# A Four-Stranded Sheet on the Surface of PxpA

## How the starting design sits

The target was the 5-oxoprolinase subunit PxpA from an Acidobacteriota bacterium, part of the enzyme that converts 5-oxoproline to glutamate. The binder was a 76-residue minibinder with a short helix at each end and a four-stranded sheet between them.

Target sequence: MIDLSADLGEGAPDEPEIWPLITSANVACGGHYGDADSMTHAVDRANDLGVRIGAHPSYPDRANFGRKSMSMPPESLRATLIEQIAALFDIAGKLHHVKPHGALYNDAHKDRALADIVIDAIRAIDDTLPIVCSDRSQMAAAARDAGTPVIREAFADRRYNADGSLVARSEPNSLLGVDEAATQAAMLANEGAVIARDGSRISIPFDTICVHADMEHAVERLRAIRRVV

Starting binder sequence: RRRRRRKRIIVRRKKYGGLYVSAVAVRIDPDKWEVVVRIGDKVYFKEMEEEEFEELLEKGEVEEYMEKFLEELLKQ

Predicted structure:
């Protein structure tokens, strides 16, 4: 069975309908969203449904939901990532993985120094915790160099560029419609590949398929994906 | 070396006037602990040698220490 994951604990109105459709959750842990109450609720839902729980830490910028890049002293970033992961760890008792959120995910994808900070923070909590990231990312490279396990992530509901990166959320057609997302999920499941924006077929090695819960028609897209994976 | 052993994570959270607040102590590097306090979007931290932190732990005073650190920061 293919692992389906979603970013949750983020206050999106459709989350209650998303929870029973996924197998892994990336739970907001106070950086961009969340607090003790939201994290406790998320952990309770995950345990009731047998969903794997991971931390979803971010740049500490609630006003922008962690979606704007921040210039921070490296030790300050490491400290808040440790604090965020630890907060969820304390509530859950155990974590399955860590997936950075928003701008941090995207910045660490291409910046090795930032990737090293993320990996160092994870390892400070537990050196057996995997990072969730793209196989092509600097986070995957940093993790492999440090001995941190990697869970490779692909996206069913986002359009890819030919170089394997995601089309930016701000660009037109960055989010796939219901039928196109199901087609992409099936292609990932059957071939380990997607059709990029320029029409080329590219290989996307993966261990988990992510679907975004906070976008229009998220539940409908996820149901369509479930039917074909 | 020791990082392989146990990592002790002590989390203390409070809300002050609607602000998110978090305080965590975690073992870092071979022989040091780091106490991290998050107040809203601001991050504060300090390191402690393992011997100093272990003394607090043995006396049951870690939470009191972290609360004092948080209170000092809130007065700023």
């Amino acid at each position: 069975m293919i692992d389906l994951s979603a970013d949750l604990g983020e206050g999106a109105p459709d989350e209650p309908e998303i929870w029973p459709l996924i197998t892994s959750a990336n739970v907001a842990c106070g950086g961009h969203y969340g607090d003790a109450d939201s994290m406790t609720h998320a952990v309770d839902r995950a345990n009731d449904l047998g969903v794997r729980i991971g931390a979803h830490p971010s740049y500490p910028d609630r006003a922008n939901f962690g979606r704007k890049s921040m210039s921070m002293p490296p030790e300050s970033l490491r400290a808040t990532l440790i604090e965020q992961i630890a907060a969820l760890f304390d509530i859950a008792g155990k974590l399955h993985h860590v997936k950075p959120h928003g701008a941090l995910y995207n910045d660490a994808h291409k910046d090795r120094a930032l990737a090293d900070i993320v990996i160092d923070a994870i390892r400070a909590i537990d050196d057996t915790l995997p990072i969730v990231c793209s196989d092509r990312s600097q986070m995957a490279a940093a993790a492999r160099d440090a001995g941190t396990p990697v869970i490779r992530e692909a996206f069913a509901d986002r359009r890819y560029n030919a170089d394997g990166s995601l089309v930016a959320r701000s660009e037109p057609n960055s989010l796939l419609g219901v039928d196109e997302a199901a087609t992409q999920a099936a292609m990932l499941a059957n071939e380990g590949a997607v059709i990029a924006r320029d029409g080329s077929r590219i290989s996307i090695p993966f261990d988990t398929i992510c679907v975004h819960a906070d976008m229009e028609h998220a539940v409908e897209r996820l149901r369509a994906i479930r039917r074909v994976v | 070396r020791r990082r392989r052993r146990r990592k002790r994570i002590i989390v203390r959270r409070k809300k002050y006037g609607g602000l998110y607040v978090s305080a965590v102590a975690v073992r870092i590097d071979p022989d040091k602990w780091e106490v991290v306090v998050r107040i809203g979007d601001k991050v504060y931290f300090k390191e402690m040698e393992e011997e100093e932190f272990e003394e607090l732990l043995e006396k049951g005073e870690v939470e009191e220490y972290m609360e004092k650190f948080l209170e000092e920061l809130l007065k700023q």

The sheet lay across several target helices and loops. On strand 1, the binder's R13 met the target's M39 and A87, and K15 formed a salt bridge with D35. On strand 2, Y20 packed against G30 and D35, S22 hydrogen-bonded to E83, and V24 and V26 covered E83 and I82. On strand 3, E34 paired with the target's R78, V36 rested on A79 and E83, and R38 reached the backbone of G30 and G31. Then came D41, in a loop beside P60 to R62, and on strand 4 V43 and F45, along the helix bearing E75, S76, A79 and T80.

All structures and binding changes reported here were computed; none was measured. Each mutant was compared with the parent sequence, meaning the best design up to that point.

## Across the face of the sheet

The first mutant, R3M/V24Y/V26T/R38T, changed the N-terminal helix, two valines on strand 2 and an arginine on strand 3. The predicted binding verdict was worsened, by a wide margin, and the parent sequence was kept. In the parent, V24 packed on the target's E83, V26 on I82, and R38 hydrogen-bonded to the backbone of G30 and G31; R3 touched nothing steadily. The model could not place the mutant reliably, so no contacts were available to explain the loss or divide it among the four substitutions.

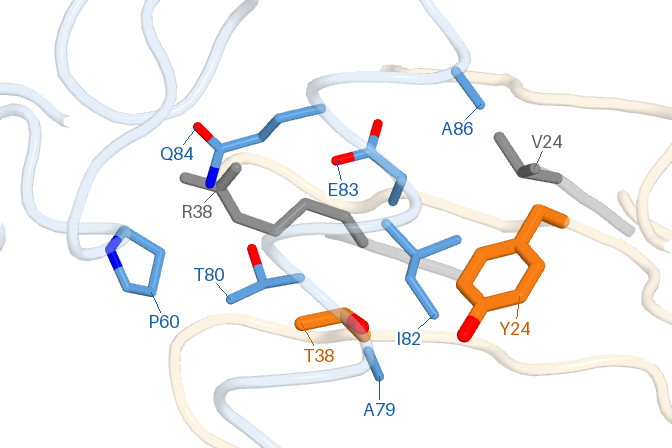
Close-up of R38T and V24Y, with the old side chains in gray, the new ones in orange and target residues, including P60, A79, I82 and E83, in blue. In every panel, a dashed line is a polar contact in that particular model; the discussion ignores those that don't recur across predictions.

The next substitution was E34L, on strand 3. Put simply, it was predicted to make the binder hold the target more tightly, and it became the new parent sequence. E34 had formed a salt bridge with the target's R78; L34 packed on A79 and I82 instead. The gain came even though R13 lost its packing on A87 and K15 its salt bridge with D35. A likely reason is that a nonpolar side chain suited the nonpolar A79 and I82.

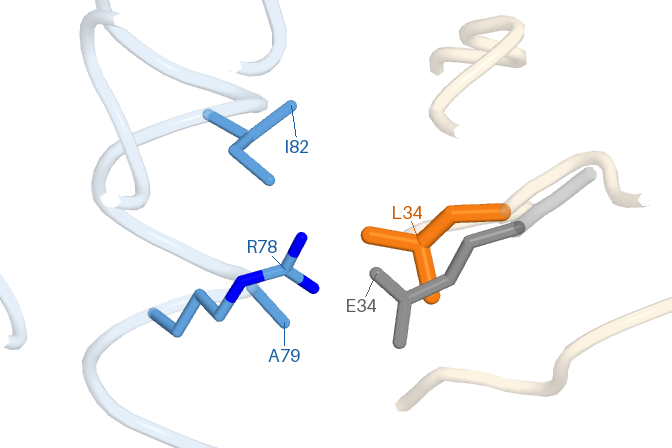
Close-up of E34L beside the target's R78, A79 and I82.

## Strands 1 and 2, from D35 to A87

Y20H altered strand 2 where it met the target's loops. The calculations indicated that it disfavored complex formation, and the parent sequence stayed. Y20 had packed on the target's G30, D35 and R62, while H20 kept only a marginal contact with D35. Histidine's smaller ring probably covered less of this surface.

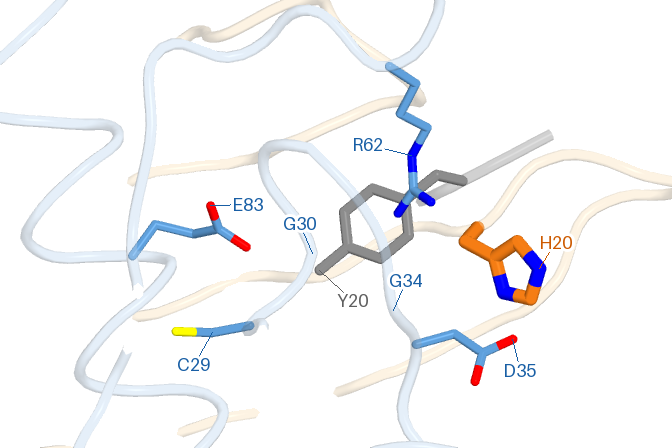
Close-up of Y20H near the target's G30, D35 and R62.

R13F/Y20H/S22T/E49S combined that change with three others. Set against the parent sequence, it was predicted to match it, and was not carried forward. R13 had hydrogen-bonded to the backbone of the target's A87, paired with D90 and packed on I91; F13 packed on A36, M39, A87 and I91. H20 held D35 and R62, T22 kept its packing on E83 without the hydrogen bond, and position 49 touched nothing before or after. Binder V11 gained A87 as R38 lost P60. The new nonpolar contacts may have offset the lost polar ones.

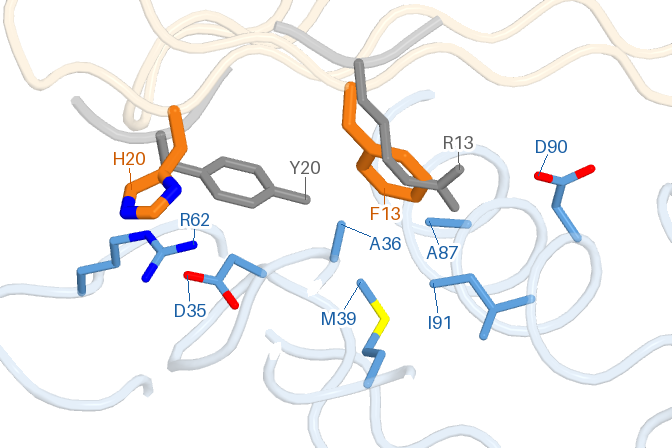
Close-up of R13F and Y20H, with the target's D35, A36, M39, R62 and A87 among the residues drawn.

In R13F/Y20H/V36A/E54Q, the first two substitutions returned with new partners. This binder was predicted to underperform the parent sequence, which was retained. F13 made the same contacts as before, but H20 kept only D35, and A36 lost the packing of V36 on the target's A79 and E83. Position 54 made no contact in either form, while R38 and V43 both left P60. Alanine's small side chain may have left a gap on strand 3, though the set does not isolate that effect.

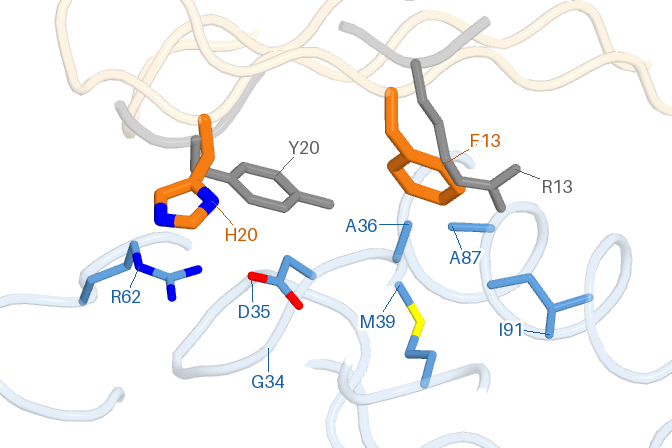
Close-up of R13F and Y20H, with the target's D35, A36, M39 and A87 among the residues drawn.

R13F/S22T/V43L/E49S left Y20 in place. Its predicted binding was unchanged relative to the parent sequence, which remained the reference. F13 again exchanged polar contacts for packing on the target's A36, M39, A87 and I91, and T22 still packed on E83. L43 kept T80 but exchanged P60 for S76. V11 gained A87, whereas Y20 lost G30 and R62, and R38 lost P60. Gains and losses appeared to balance.

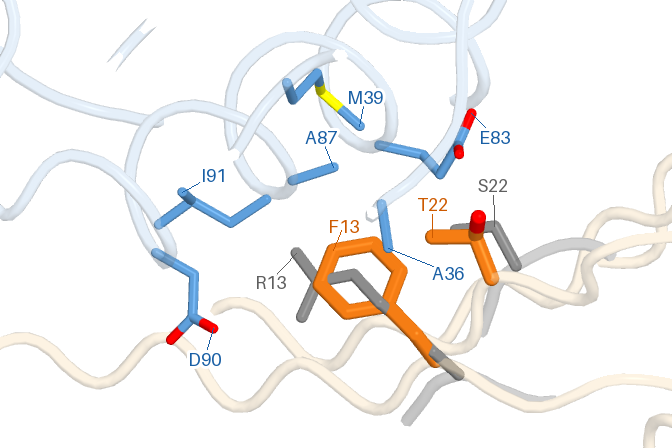
Close-up of R13F and S22T, with the target's M39, E83, A87 and D90 among the residues drawn.

## The N-terminal segment

R2N changed the first helix. The predicted binding verdict was steady, and the parent sequence stood. Neither R2 nor N2 had a steady target contact, which probably explains why the exchange mattered so little.

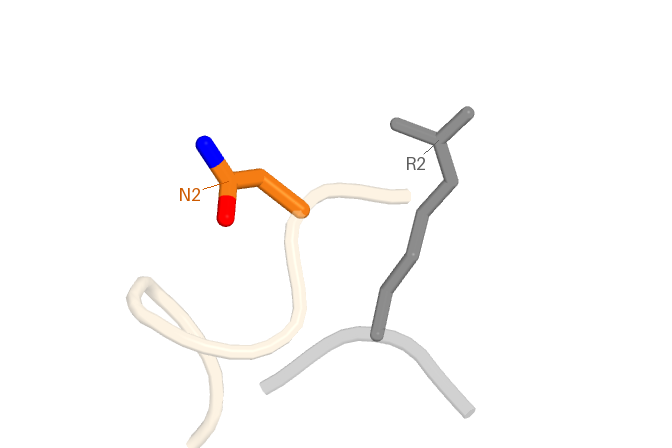
Close-up of R2N, with the parent binder laid onto the mutant's pose and no target residue near enough to be drawn.

K7H/I9V/Y20E/V36M reached from this segment into the sheet. Put simply, it was predicted to make the binder hold the target less tightly, so the parent sequence was kept. K7 had packed on the target's A124 and I125, but H7 touched nothing. V9 kept A86 and F89 but lost I125; E20 lost every contact of Y20; M36 kept A79 and E83 and added I82. Placing a negative charge near the target's D35 was probably unfavorable, but the four effects cannot be separated.

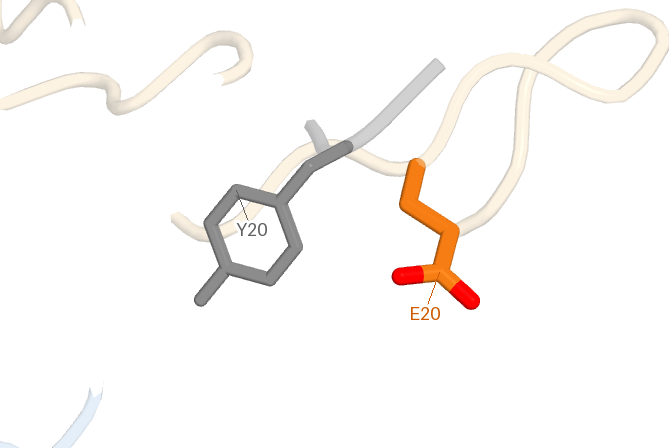
Close-up of Y20E, with the parent binder laid onto the mutant's pose and no target residue near enough to be drawn.

## Strand 4 and the loop before it

F45W enlarged an aromatic side chain on strand 4. The calculations indicated that it was neutral toward complex formation, and the parent sequence was unchanged. Both F45 and W45 packed on the target's E75, S76 and A79, and tryptophan added a hydrogen bond to S76. That extra bond evidently brought no predicted gain.

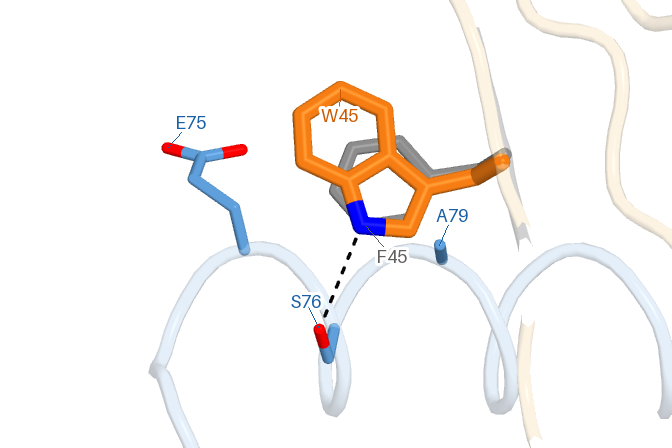
Close-up of F45W beside the target's E75, S76 and A79.

D41W replaced the acidic residue in the loop between strands 3 and 4. Measured against the parent sequence, it was predicted to underperform, and was set aside. D41 had packed on the target's P60 and D61 and hydrogen-bonded to the backbone of R62, despite its like charge near D61. W41 only grazed P60, and V43 lost P60 as well. Losing the hydrogen bond probably outweighed any relief from the like charges.

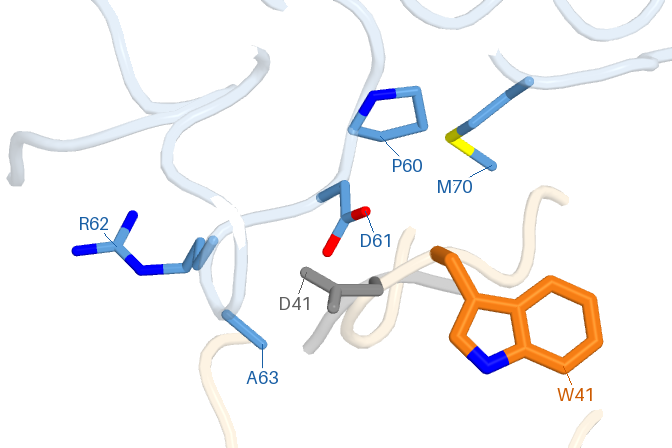
Close-up of D41W near the target's P60, D61 and R62.

K7I/K15F/Y20F/F45S spanned three strands and the N-terminal segment. This binder was predicted to underperform the parent sequence, which was retained. I7 packed on the target's F89 and I125, but F15 lost the salt bridge K15 had made with D37, F20 kept only R62, and S45 scarcely met A79. The whole pose shifted, and R13 lost its contacts with A87, D90 and I91. Losing a positive charge opposite D37 was a plausible cost, one of several that could not be told apart.

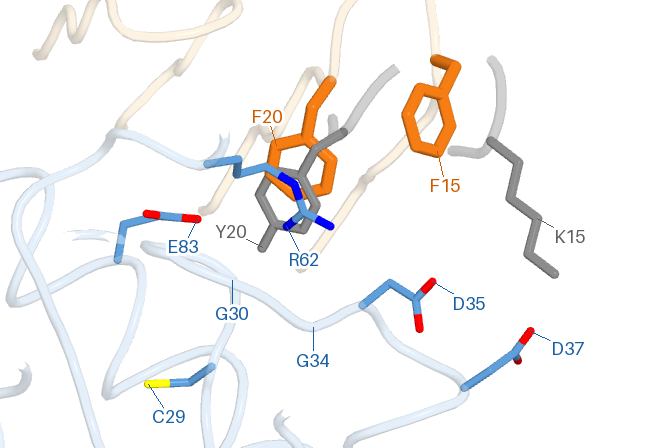
Close-up of Y20F and K15F, with the target's G30, D35, D37 and R62 among the residues drawn.

K15E/V24L/I28Q/V43A touched strands 1, 2 and 4. Its predicted binding was far weaker than that of the parent sequence, which stayed in place. In the parent, K15 paired with the target's D37, V24 packed on E83, I28 lay loosely near R78, I82 and A124, and V43 packed on P60 and T80. No reliable placement was obtained for the mutant, so its contacts cannot explain the result. Reversing the charge opposite D37 was a likely handicap, but only one of four changes.

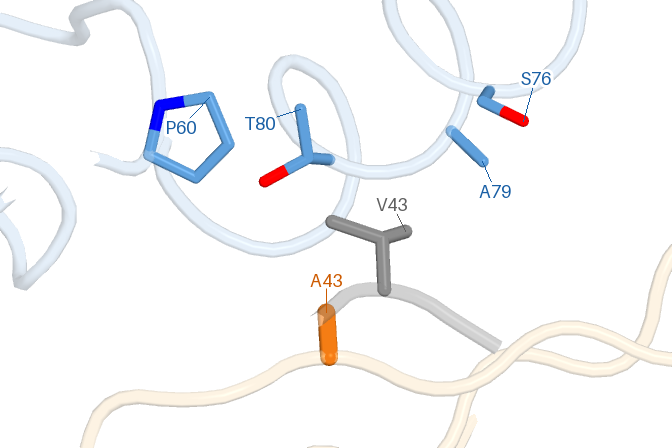
Close-up of V43A near the target's P60, S76, A79 and T80.

F45V trimmed the strand 4 aromatic to a smaller nonpolar residue. The predicted binding verdict was steady, and the parent sequence remained. V45 kept only A79 of the three target residues F45 had packed on, giving up E75 and S76. Those two contacts apparently contributed little to the predicted binding.

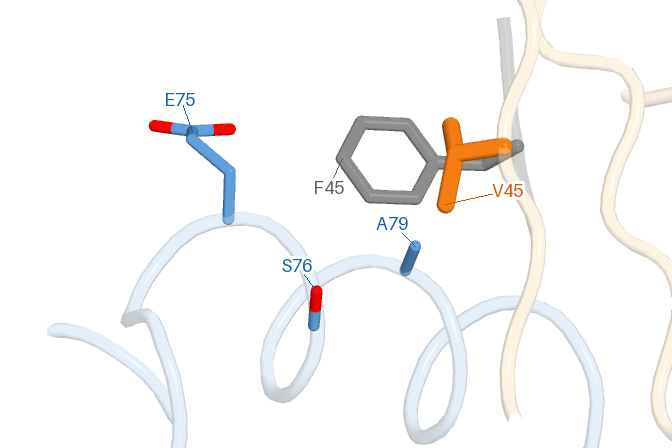
Close-up of F45V beside the target's E75, S76 and A79.

D41E kept the loop's negative charge but lengthened the side chain. Put simply, it was predicted to make the binder hold the target much less tightly, and the parent sequence was kept. E41 packed on the target's R62 but lost the hydrogen bond to its backbone and the contacts with P60 and D61. Elsewhere I9 lost A86, Y20 lost R62 and V43 lost P60. Since charge was conserved, the length of the side chain was probably what mattered.

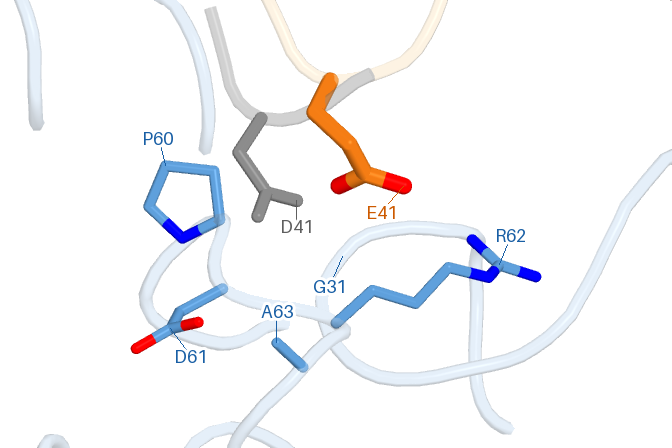
Close-up of D41E near the target's P60, D61 and R62.

## Strand 2 at E83, strand 1 at A87

S22D placed an acid on strand 2. The calculations indicated that it disfavored complex formation, and the parent sequence stayed. S22 had hydrogen-bonded to the target's E83 and packed on it; D22 set a like charge close by. Repulsion between the two acids was the likely cause, though R13 also lost D90, Y20 lost G30 and R38 lost P60.

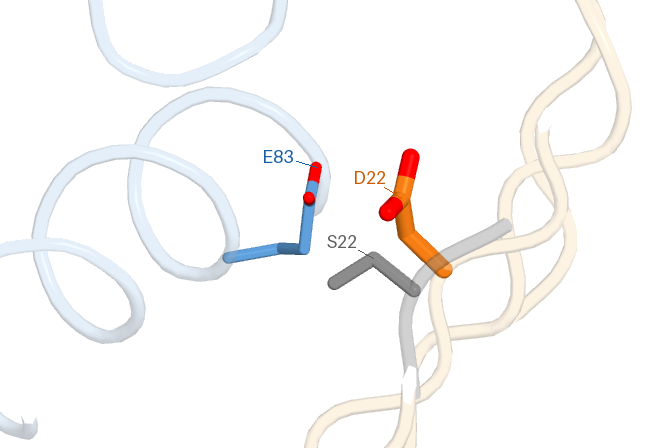
Close-up of S22D facing the target's E83.

R1S/R4N/R13F/F53V paired the strand 1 phenylalanine with three changes in or near the end helices. Set against the parent sequence, it was predicted to outperform it, and took its place. F13 replaced R13's polar contacts with packing on the target's A36, M39, A87 and I91, and V11 gained A87. Positions 1, 4 and 53 had no steady target contact before or after. F13 had made the same contacts in sets that brought no gain, so the contacts do not settle which substitution, or combination, was responsible.

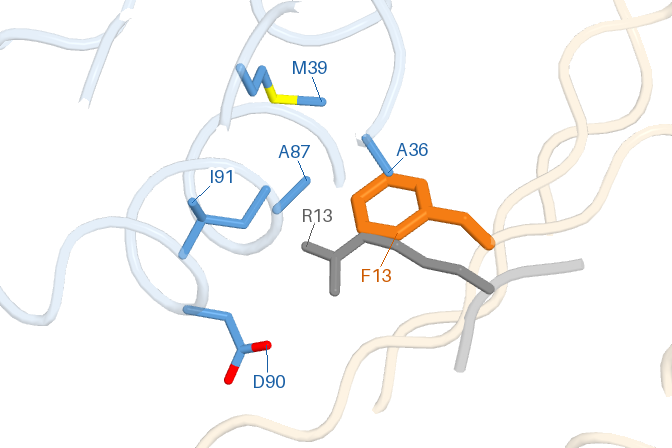
Close-up of R13F near the target's A36, M39, A87 and I91.

## The final complex

The last mutant was the best overall, carrying E34L/R1S/R4N/R13F/F53V relative to the start. It was predicted to bind far better than the starting design, with a confidently modelled interface.

Final binder sequence: SRRNRRKRIIVRFKKYGGLYVSAVAVRIDPDKWLVVVRIGDKVYFKEMEEEEVEELLEKGEVEEYMEKFLEELLKQ

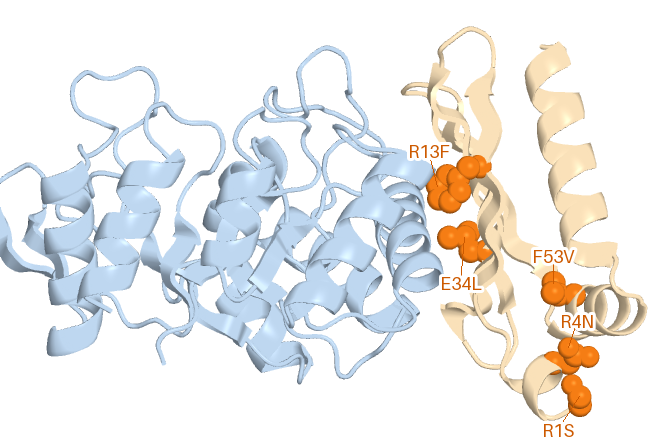
The whole final complex, with the target in pale blue, the binder in pale orange and the side chains that differ from the start as orange spheres.

## What this target wants from a binder

The predictions favored a nonpolar residue at binder position 34, over the target's A79 and I82; this was the clearest single gain. Position 13 accepted either arginine, with polar contacts at A87 and D90, or phenylalanine, packed among A36, M39, A87 and I91. Phenylalanine's benefit depended on its companions and was never tested alone.

Aspartate at position 41 was favored beside P60 to R62: both a bulky aromatic and a longer acid lost its hydrogen bond. Tyrosine was favored at position 20, near G30, D35 and R62. Histidine alone was worse there, although one combined set containing it held level. Opposite E83, position 22 called for a small, uncharged residue; serine served, threonine was tolerated in sets, and aspartate was worse.

Other lessons are less certain. A positive charge at position 15 suited the acidic D35 and D37, but its replacements were tested only in sets. Valine at position 36 likewise fared better than sets containing alanine or methionine. Position 45 was forgiving, accepting phenylalanine, tryptophan or valine, while serine appeared only in a weaker set. Above all, the predictions advised against adding negative charge near E83, D35 or D37, and against disturbing several sheet contacts at once.